# Redesigning a nanobody against ribosomal protein uS17

Our target was small ribosomal subunit protein uS17: MREGKRKNMSNKKVLTGIVVDAKCDKTIKVMVSRMIMHKTYKKIVKKRKNYVVHDEHNQYKCGDVVKIQEHIPISATKRWIVI

The starting binder was this nanobody, numbered sequentially along the chain: QVQLVESGGGLVQPGGSLRLSCAASGSSIYVIDRGWYRQAPGKQRELVAHIYSDGYLNYADSVKGRFTISRDNAKNTVYLQMNSLKPEDTAVYYCNEYAFDYYYYPGDYGDIRASWGQGTQVTVSS

Co-folded model of the target and the binder:
Amino acid sequence: MREGKRKNMSNKKVLTGIVVDAKCDKTIKVMVSRMIMHKTYKKIVKKRKNYVVHDEHNQYKCGDVVKIQEHIPISATKRWIVI
Amino acid sequence: QVQLVESGGGLVQPGGSLRLSCAASGSSIYVIDRGWYRQAPGKQRELVAHIYSDGYLNYADSVKGRFTISRDNAKNTVYLQMNSLKPEDTAVYYCNEYAFDYYYYPGDYGDIRASWGQGTQVTVSS
Repeated sequence: MREGKRKNMSNKKVLTGIVVDAKCDKTIKVMVSRMIMHKTYKKIVKKRKNYVVHDEHNQYKCGDVVKIQEHIPISATKRWIVI
Repeated sequence: QVQLVESGGGLVQPGGSLRLSCAASGSSIYVIDRGWYRQAPGKQRELVAHIYSDGYLNYADSVKGRFTISRDNAKNTVYLQMNSLKPEDTAVYYCNEYAFDYYYYPGDYGDIRASWGQGTQVTVSS
């Protein structure tokens, strides 16, 4: 029987992105593109942001589509994990 | 269904040039980004270049100043101009595209659908 609730990680986000760098051990860079509606003209504007993401088993490679989730800091710069 | 066909690979001497083409058929009306990746024998696949739907470009450090990605929207084709080729550039080159299926909700995008070509061999050797 699996408990479906995680310990109190409020505002935990899941994002979908593309792996753009996988050279480092257990660490990947994931680029997330977001579409934001422009207030004045109701026009779609694209924004892109890179995330430093933990990949415990080095299982993802450049070009892969991955889901990433906010996590308690694993290190000073890694607050995201692959899921 | 989108099909991607690469062409333009081959054997070239160091310092030479090649131009790769990637023609897409059946492209989606969704937001589309295109890219080139490469994989050498015994190595991980690596990013070479992206061209985004808004025209922004991104290159791997190892190819900056030597490679240029471009697109021709009328032909639905993306190009990779490769100059000053080195033996280290020897690899199978893959083009791809990413179709974004957005639900227009902040922080919760839908899936990204990736499509990949079959690859074209580039060999840089004397």

Every structure and outcome here came from a computational prediction, with nothing measured in an assay.

## S53D + Y98V

We began with two replacements in the binder. S53, in CDR2, had hydrogen-bonded to target K46. Y98, in CDR3, had rested against target I18, G63 and V65, with a hydrogen bond to the G63 backbone.

This design scored below the start and was set aside. D53 formed a salt bridge with target K46, but binder D33 lost its own, the pose shifted, and V98 only grazed target I18. Valine was probably too short to do the tyrosine's job.

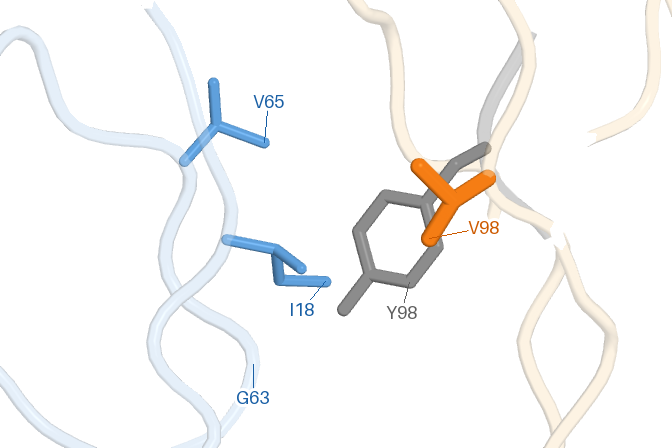
Y98V beside target I18, G63 and V65, with the old side chain gray, the new one orange and target residues blue. The close-ups each come from a single predicted structure, whose polar contacts are dashed; a bond that most other predictions lack is treated as absent in the text.

## S53W + I112V

Next, the serine bonded to target K46 became tryptophan. In CDR3, I112, which had covered target T16, G17 and V65, became valine.

The pair was expected to reduce affinity and was dropped. W53 lay against target I44 and K46, while V112 no longer reached target G17. Either the missing hydrogen bond or the thinner packing could have been responsible.

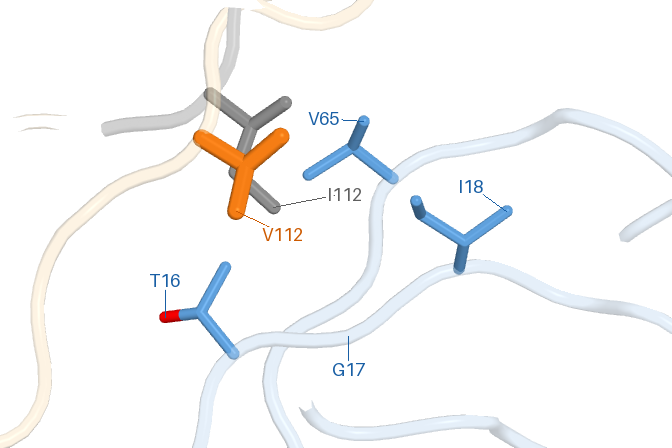
I112V with target T16, G17, I18 and V65.

## Y102G + P106D

Both replacements fell in CDR3, where Y102 had leaned on target M35 and P106 had no regular partner.

They were predicted to be tolerated, without a gain, so we stayed with the start. G102 lost the contact and D106 merely brushed target I36. The pose moved, and binder D33's salt bridge to target K46 disappeared, suggesting that neither that bridge nor the Y102 ring was essential.

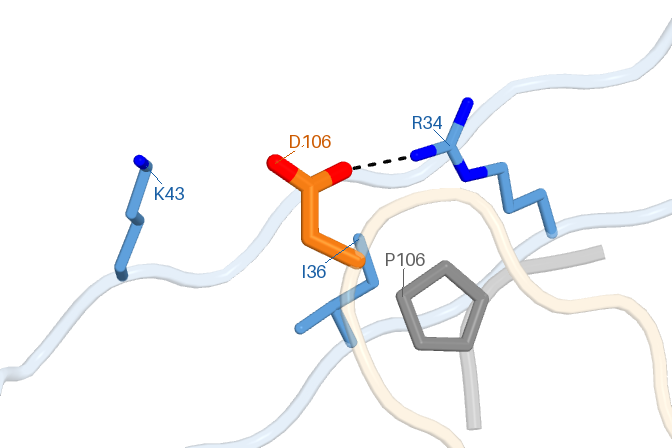
P106D with target R34, I36 and K43.

## F100L + P106R

Here the same free proline became arginine, and CDR3's F100, which had sat against target S33, became leucine.

The design underperformed in silico and went no further. Neither new residue held a contact. Binder D33, Y52 and Y102 also let go of target K46, M31 and M35, respectively, so the F100 ring may have helped position its neighbors.

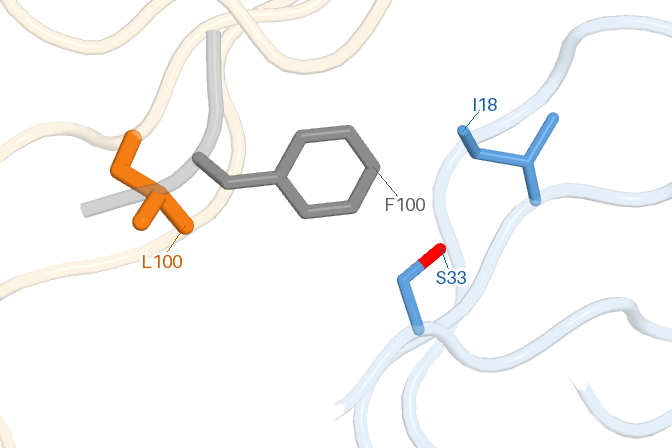
F100L near target I18 and S33.

## D108Y + D111N

Two acidic side chains now left CDR3. D108 had made no lasting contact, whereas D111 had formed a salt bridge with target K67.

The combination was predicted to be advantageous and became the best design so far. Neither Y108 nor N111 engaged the target steadily, although framework L47 gained contact with target V20. Removing charge may have lowered the cost of shedding water, but the contacts offered little explanation.

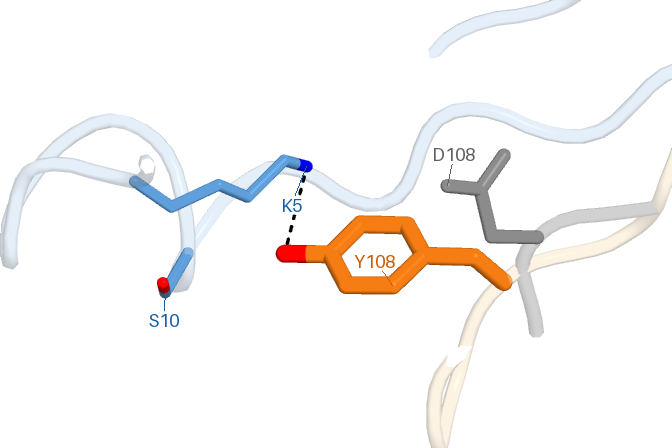
D108Y with target K5 and S10.

## Y104S + Y109F

On that new background, two CDR3 tyrosines changed. Y104 had no consistent partner, and Y109 had rested on target S33.

The design scored about level with the best design so far and was not kept. S104 stayed free, while F109 touched target S33 and M35. Apparently neither the ring at 104 nor the hydroxyl at 109 had contributed much.

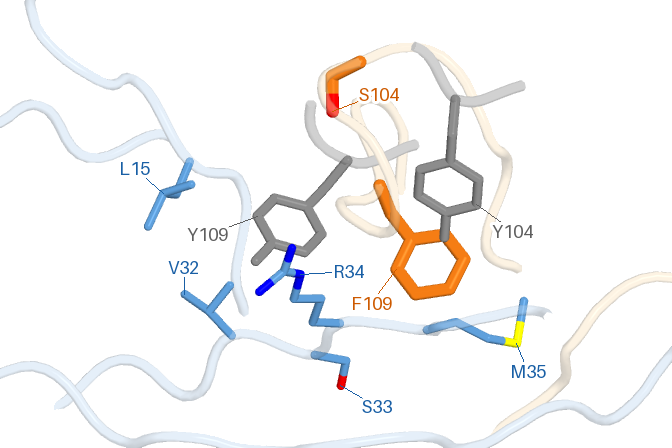
Y109F and Y104S with target L15 and V32 through M35.

## Y98I + I112T

We came back to binder Y98, with its hold on target I18, G63 and V65, and to I112, which lay over target T16 and V65.

This pair was predicted to be severely damaging and was discarded. In a shifted pose, I98 retained only target I18, losing the backbone hydrogen bond, and T112 retained only target V65. Shrinking both side chains, and making one polar, probably left this largely nonpolar patch poorly covered.

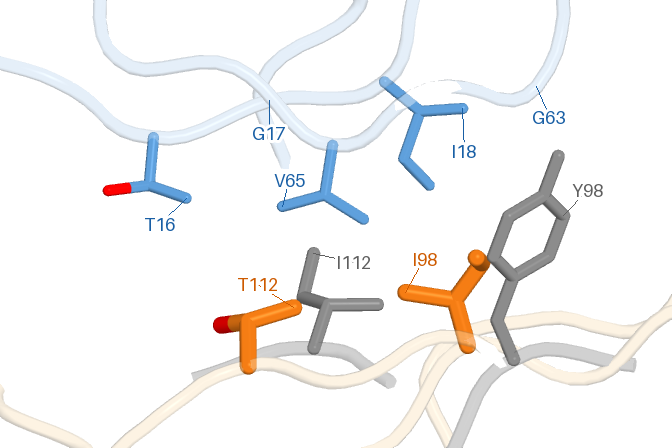
Y98I and I112T with target T16, G17, I18, G63 and V65.

## Y98A + Y109F

Alanine now replaced the tyrosine bonded to target G63, while Y109, beside target S33, again became phenylalanine.

The result fell far below the best design so far in silico. A98 touched only target I18, and F109 lay along target M35, I36 and M37. Because Y109F had been tolerated in another pairing, the loss of Y98 was the likelier cause.

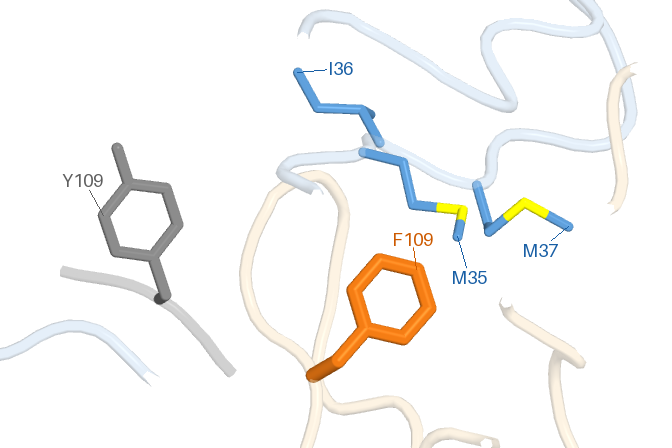
Y109F with target M35, I36 and M37, the old binder superimposed on the new pose.

## Y56G + Y109P

This design removed two aromatic rings. Y56, in CDR2, had lain against target R48, and Y109 against target S33.

Together the replacements were expected to enhance affinity, and we carried both forward. G56 barely reached target R48, and P109 skimmed target T16 and S33. In this complex, however, binder Y108 nestled against target L15, V32 and R34, and the backbones of binder P106 and G107 hydrogen-bonded to target R34 and M35. Proline restricts the backbone and may have settled the loop there, though its effect could not be separated from that of Y56G.

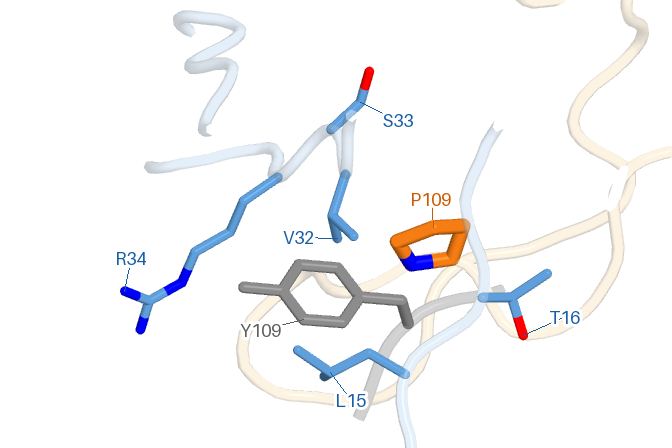
Y109P among target L15, T16, V32, S33 and R34.

## Y30E + Y103I

Y30, in CDR1, had no stable contact, while Y103, in CDR3, had touched target M35.

Predicted affinity hardly moved, and the pair was not adopted. Neither new side chain engaged the target, but binder Y102 moved onto target M35. One tyrosine seemed able to stand in for its neighbor.

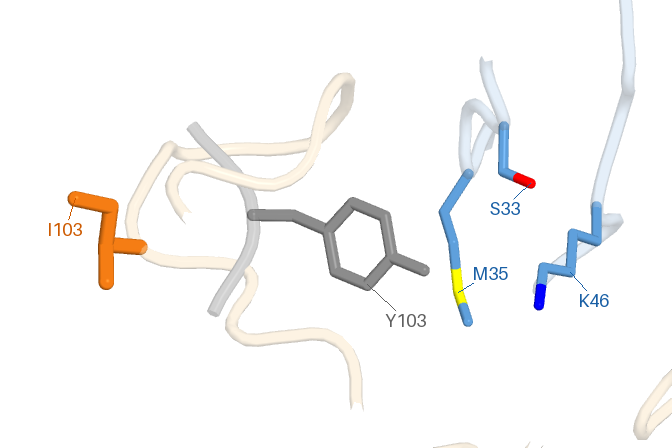
Y103I with target S33, M35 and K46.

## D54N + I112L

These were chemically modest replacements. D54, in CDR2, had touched target K46 and formed a salt bridge with target R48, and I112 had covered target T16 and V65.

The design underperformed the best design so far in silico. L112 kept those contacts and added target I18, but neutral N54 lost the bridge. Binder D33, G107 and Y108 also parted from target K46, M35 and L15, respectively. Losing an acid beside a basic patch was a plausible cause, although leucine's shape might also have disturbed CDR3.

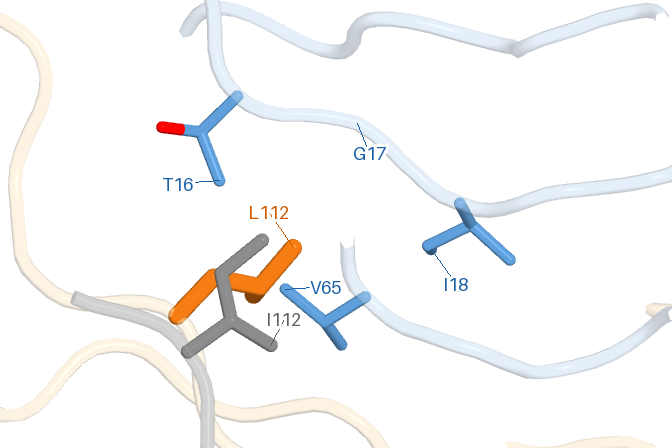
I112L beside target T16, G17, I18 and V65.

## Y52W + Y98F

Both positions stayed aromatic here. Y52, in CDR2, had pressed against target M31 and R48, and Y98 still had its packing and its bond to target G63.

The pair was predicted to destabilize the complex and was left behind. Both new rings kept their packing partners, but F98 had no hydroxyl to offer the G63 backbone. That pointed to the hydrogen bond, without excluding a cost from the bulkier W52.

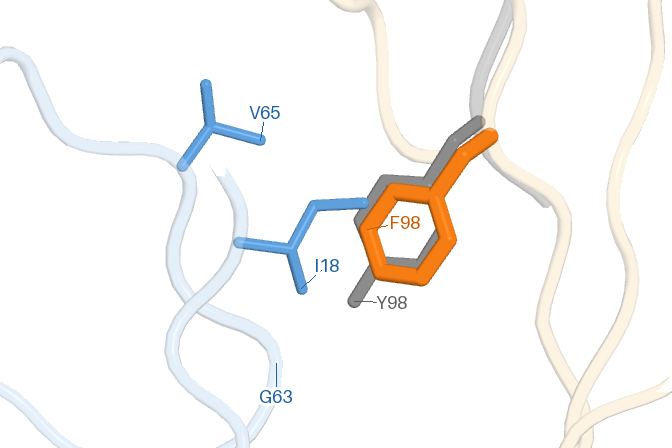
Y98F with target I18, G63 and V65.

## Y105P + G110K

Within CDR3, Y105 had lacked a steady partner, and G110 had only grazed target T16 and K67.

The computed effect was neutral, so neither was retained. P105 remained free, K110 made the same glancing contacts, and binder Y102 took over from Y103 at target M35. These positions were probably too peripheral to matter much.

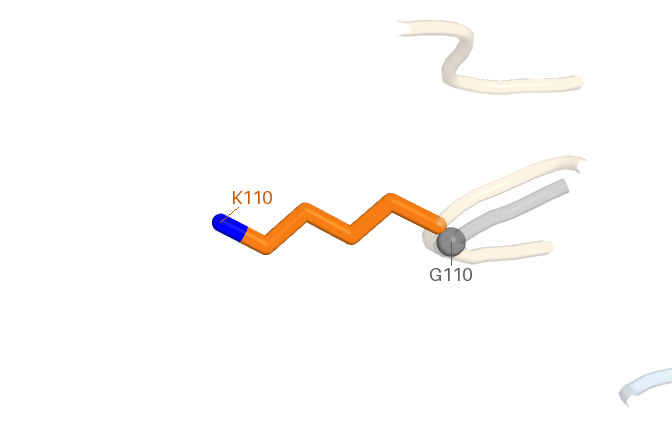
G110K, with no target residue near enough to draw.

## Y30E + D33A

This design moved a negative charge within CDR1. Binder Y30 had been unengaged, and binder D33 had paired with target K46.

The move was predicted to be tolerated, leaving the best design so far in place. A33 lost contact, but E30 took up the salt bridge and touched target M35, while the backbone of binder V31 bonded to target K46. The lysine could apparently be served from either position.

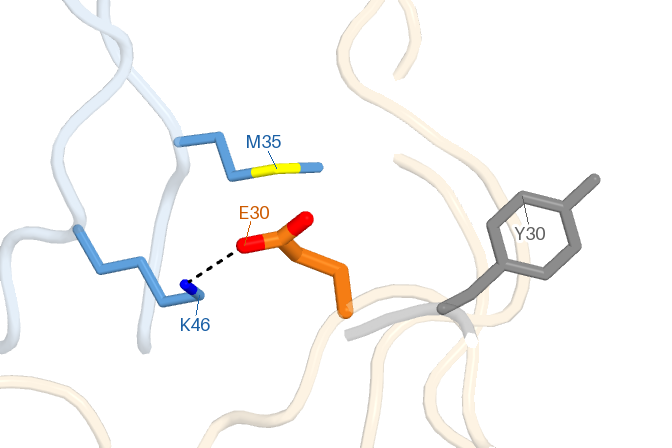
Y30E with target M35 and K46.

## Y52W + F100Q

Tryptophan again replaced the tyrosine against target M31 and R48, this time as F100, on target S33, became glutamine.

Affinity was expected to fall sharply, and the design was rejected. W52 kept its partners, but Q100 only brushed target M35. The pose shifted, breaking the links from binder D33 to target K46 and from binder Y103 and G107 to target M35. As with leucine, losing the ring at 100 may have unsettled the loop, though W52 could have shared the blame.

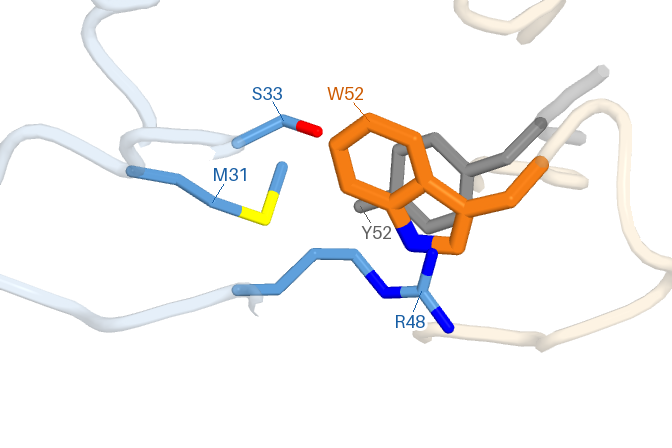
Y52W with target M31, S33 and R48.

## F100W + Y108F

Now the ring on target S33 grew larger, and binder Y108, against target L15, V32 and R34, lost its hydroxyl.

In silico this was about a tie, and the best design so far stood. W100 spread across target I18, M31, V32 and S33, while F108 kept target L15 and R34. Position 100 seemed to accept another aromatic, but broader contact brought no net gain.

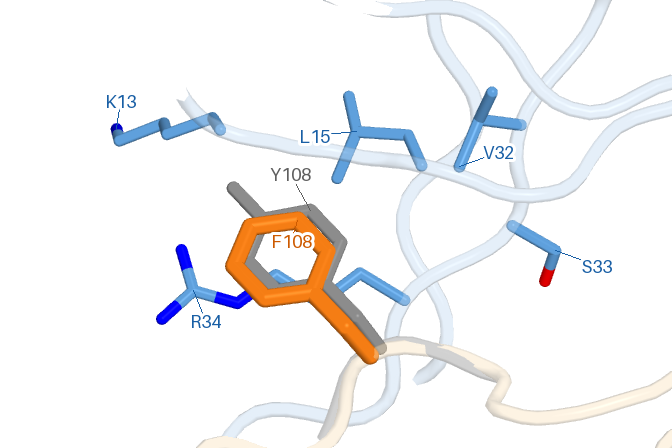
Y108F with target K13, L15, V32, S33 and R34.

## D54Y + Y98W

Larger side chains replaced both D54, the partner of target R48, and Y98, which had spanned target I18, G63 and V65.

The design scored below the best design so far. Y54 met target M35, I44 and K46 but could form no salt bridge. W98 kept target I18 and the backbone hydrogen bond, yet lost its packing on G63 and V65. Bulk probably made up for neither charge nor fit.

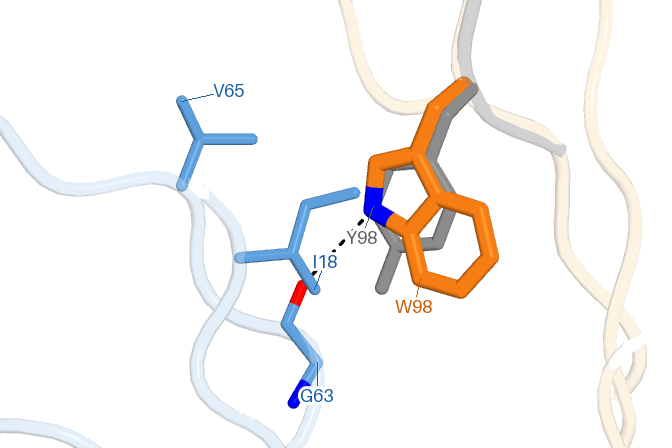
Y98W near target I18, G63 and V65.

## D33E + S53V

Both binder residues had faced target K46, D33 through a salt bridge and S53 with only a light touch.

These replacements were predicted to be damaging and were not kept. E33 preserved the bridge and V53 the light touch, while binder L47 lost target V20. The local contacts did not explain the decline.

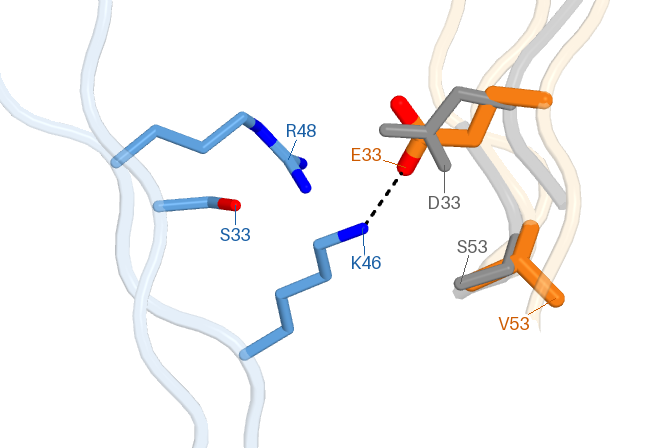
D33E and S53V with target S33, K46 and R48.

## Y56G + D108Y + Y109P + D111N

The best design overall carried these four replacements and outperformed the start in silico: QVQLVESGGGLVQPGGSLRLSCAASGSSIYVIDRGWYRQAPGKQRELVAHIYSDGGLNYADSVKGRFTISRDNAKNTVYLQMNSLKPEDTAVYYCNEYAFDYYYYPGYPGNIRASWGQGTQVTVSS

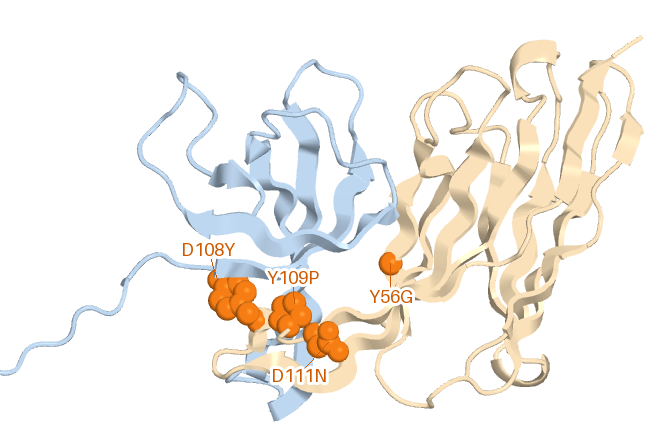
The final complex, with the target pale blue, the binder pale orange and side chains that differ from the start as orange spheres.

So what did this target want? The predictions most consistently favored tyrosine at binder 98, covering target I18, G63 and V65 while bonding to the G63 backbone. Every design that replaced it fared worse, although each carried a second change. They also favored isoleucine at 112 over target T16 and V65, an aromatic at 100 against target S33, and tyrosine at 52 against target M31 and R48. Framework Y37, R45 and W116 met target C62 through D64 but were never varied.

Near target K46 and R48, the predictions favored acids: aspartate at binder 54, and another at 33 or 30. In CDR3 they preferred an aromatic at 108 together with a neutral 111, and they favored proline at 109 when paired with glycine at 56. Positions 102 through 105 and 110 were forgiving. The changes to avoid, on this evidence, were replacing Y98, removing the ring at 100 or the charge at 54 and, less certainly, altering Y52, S53 or I112.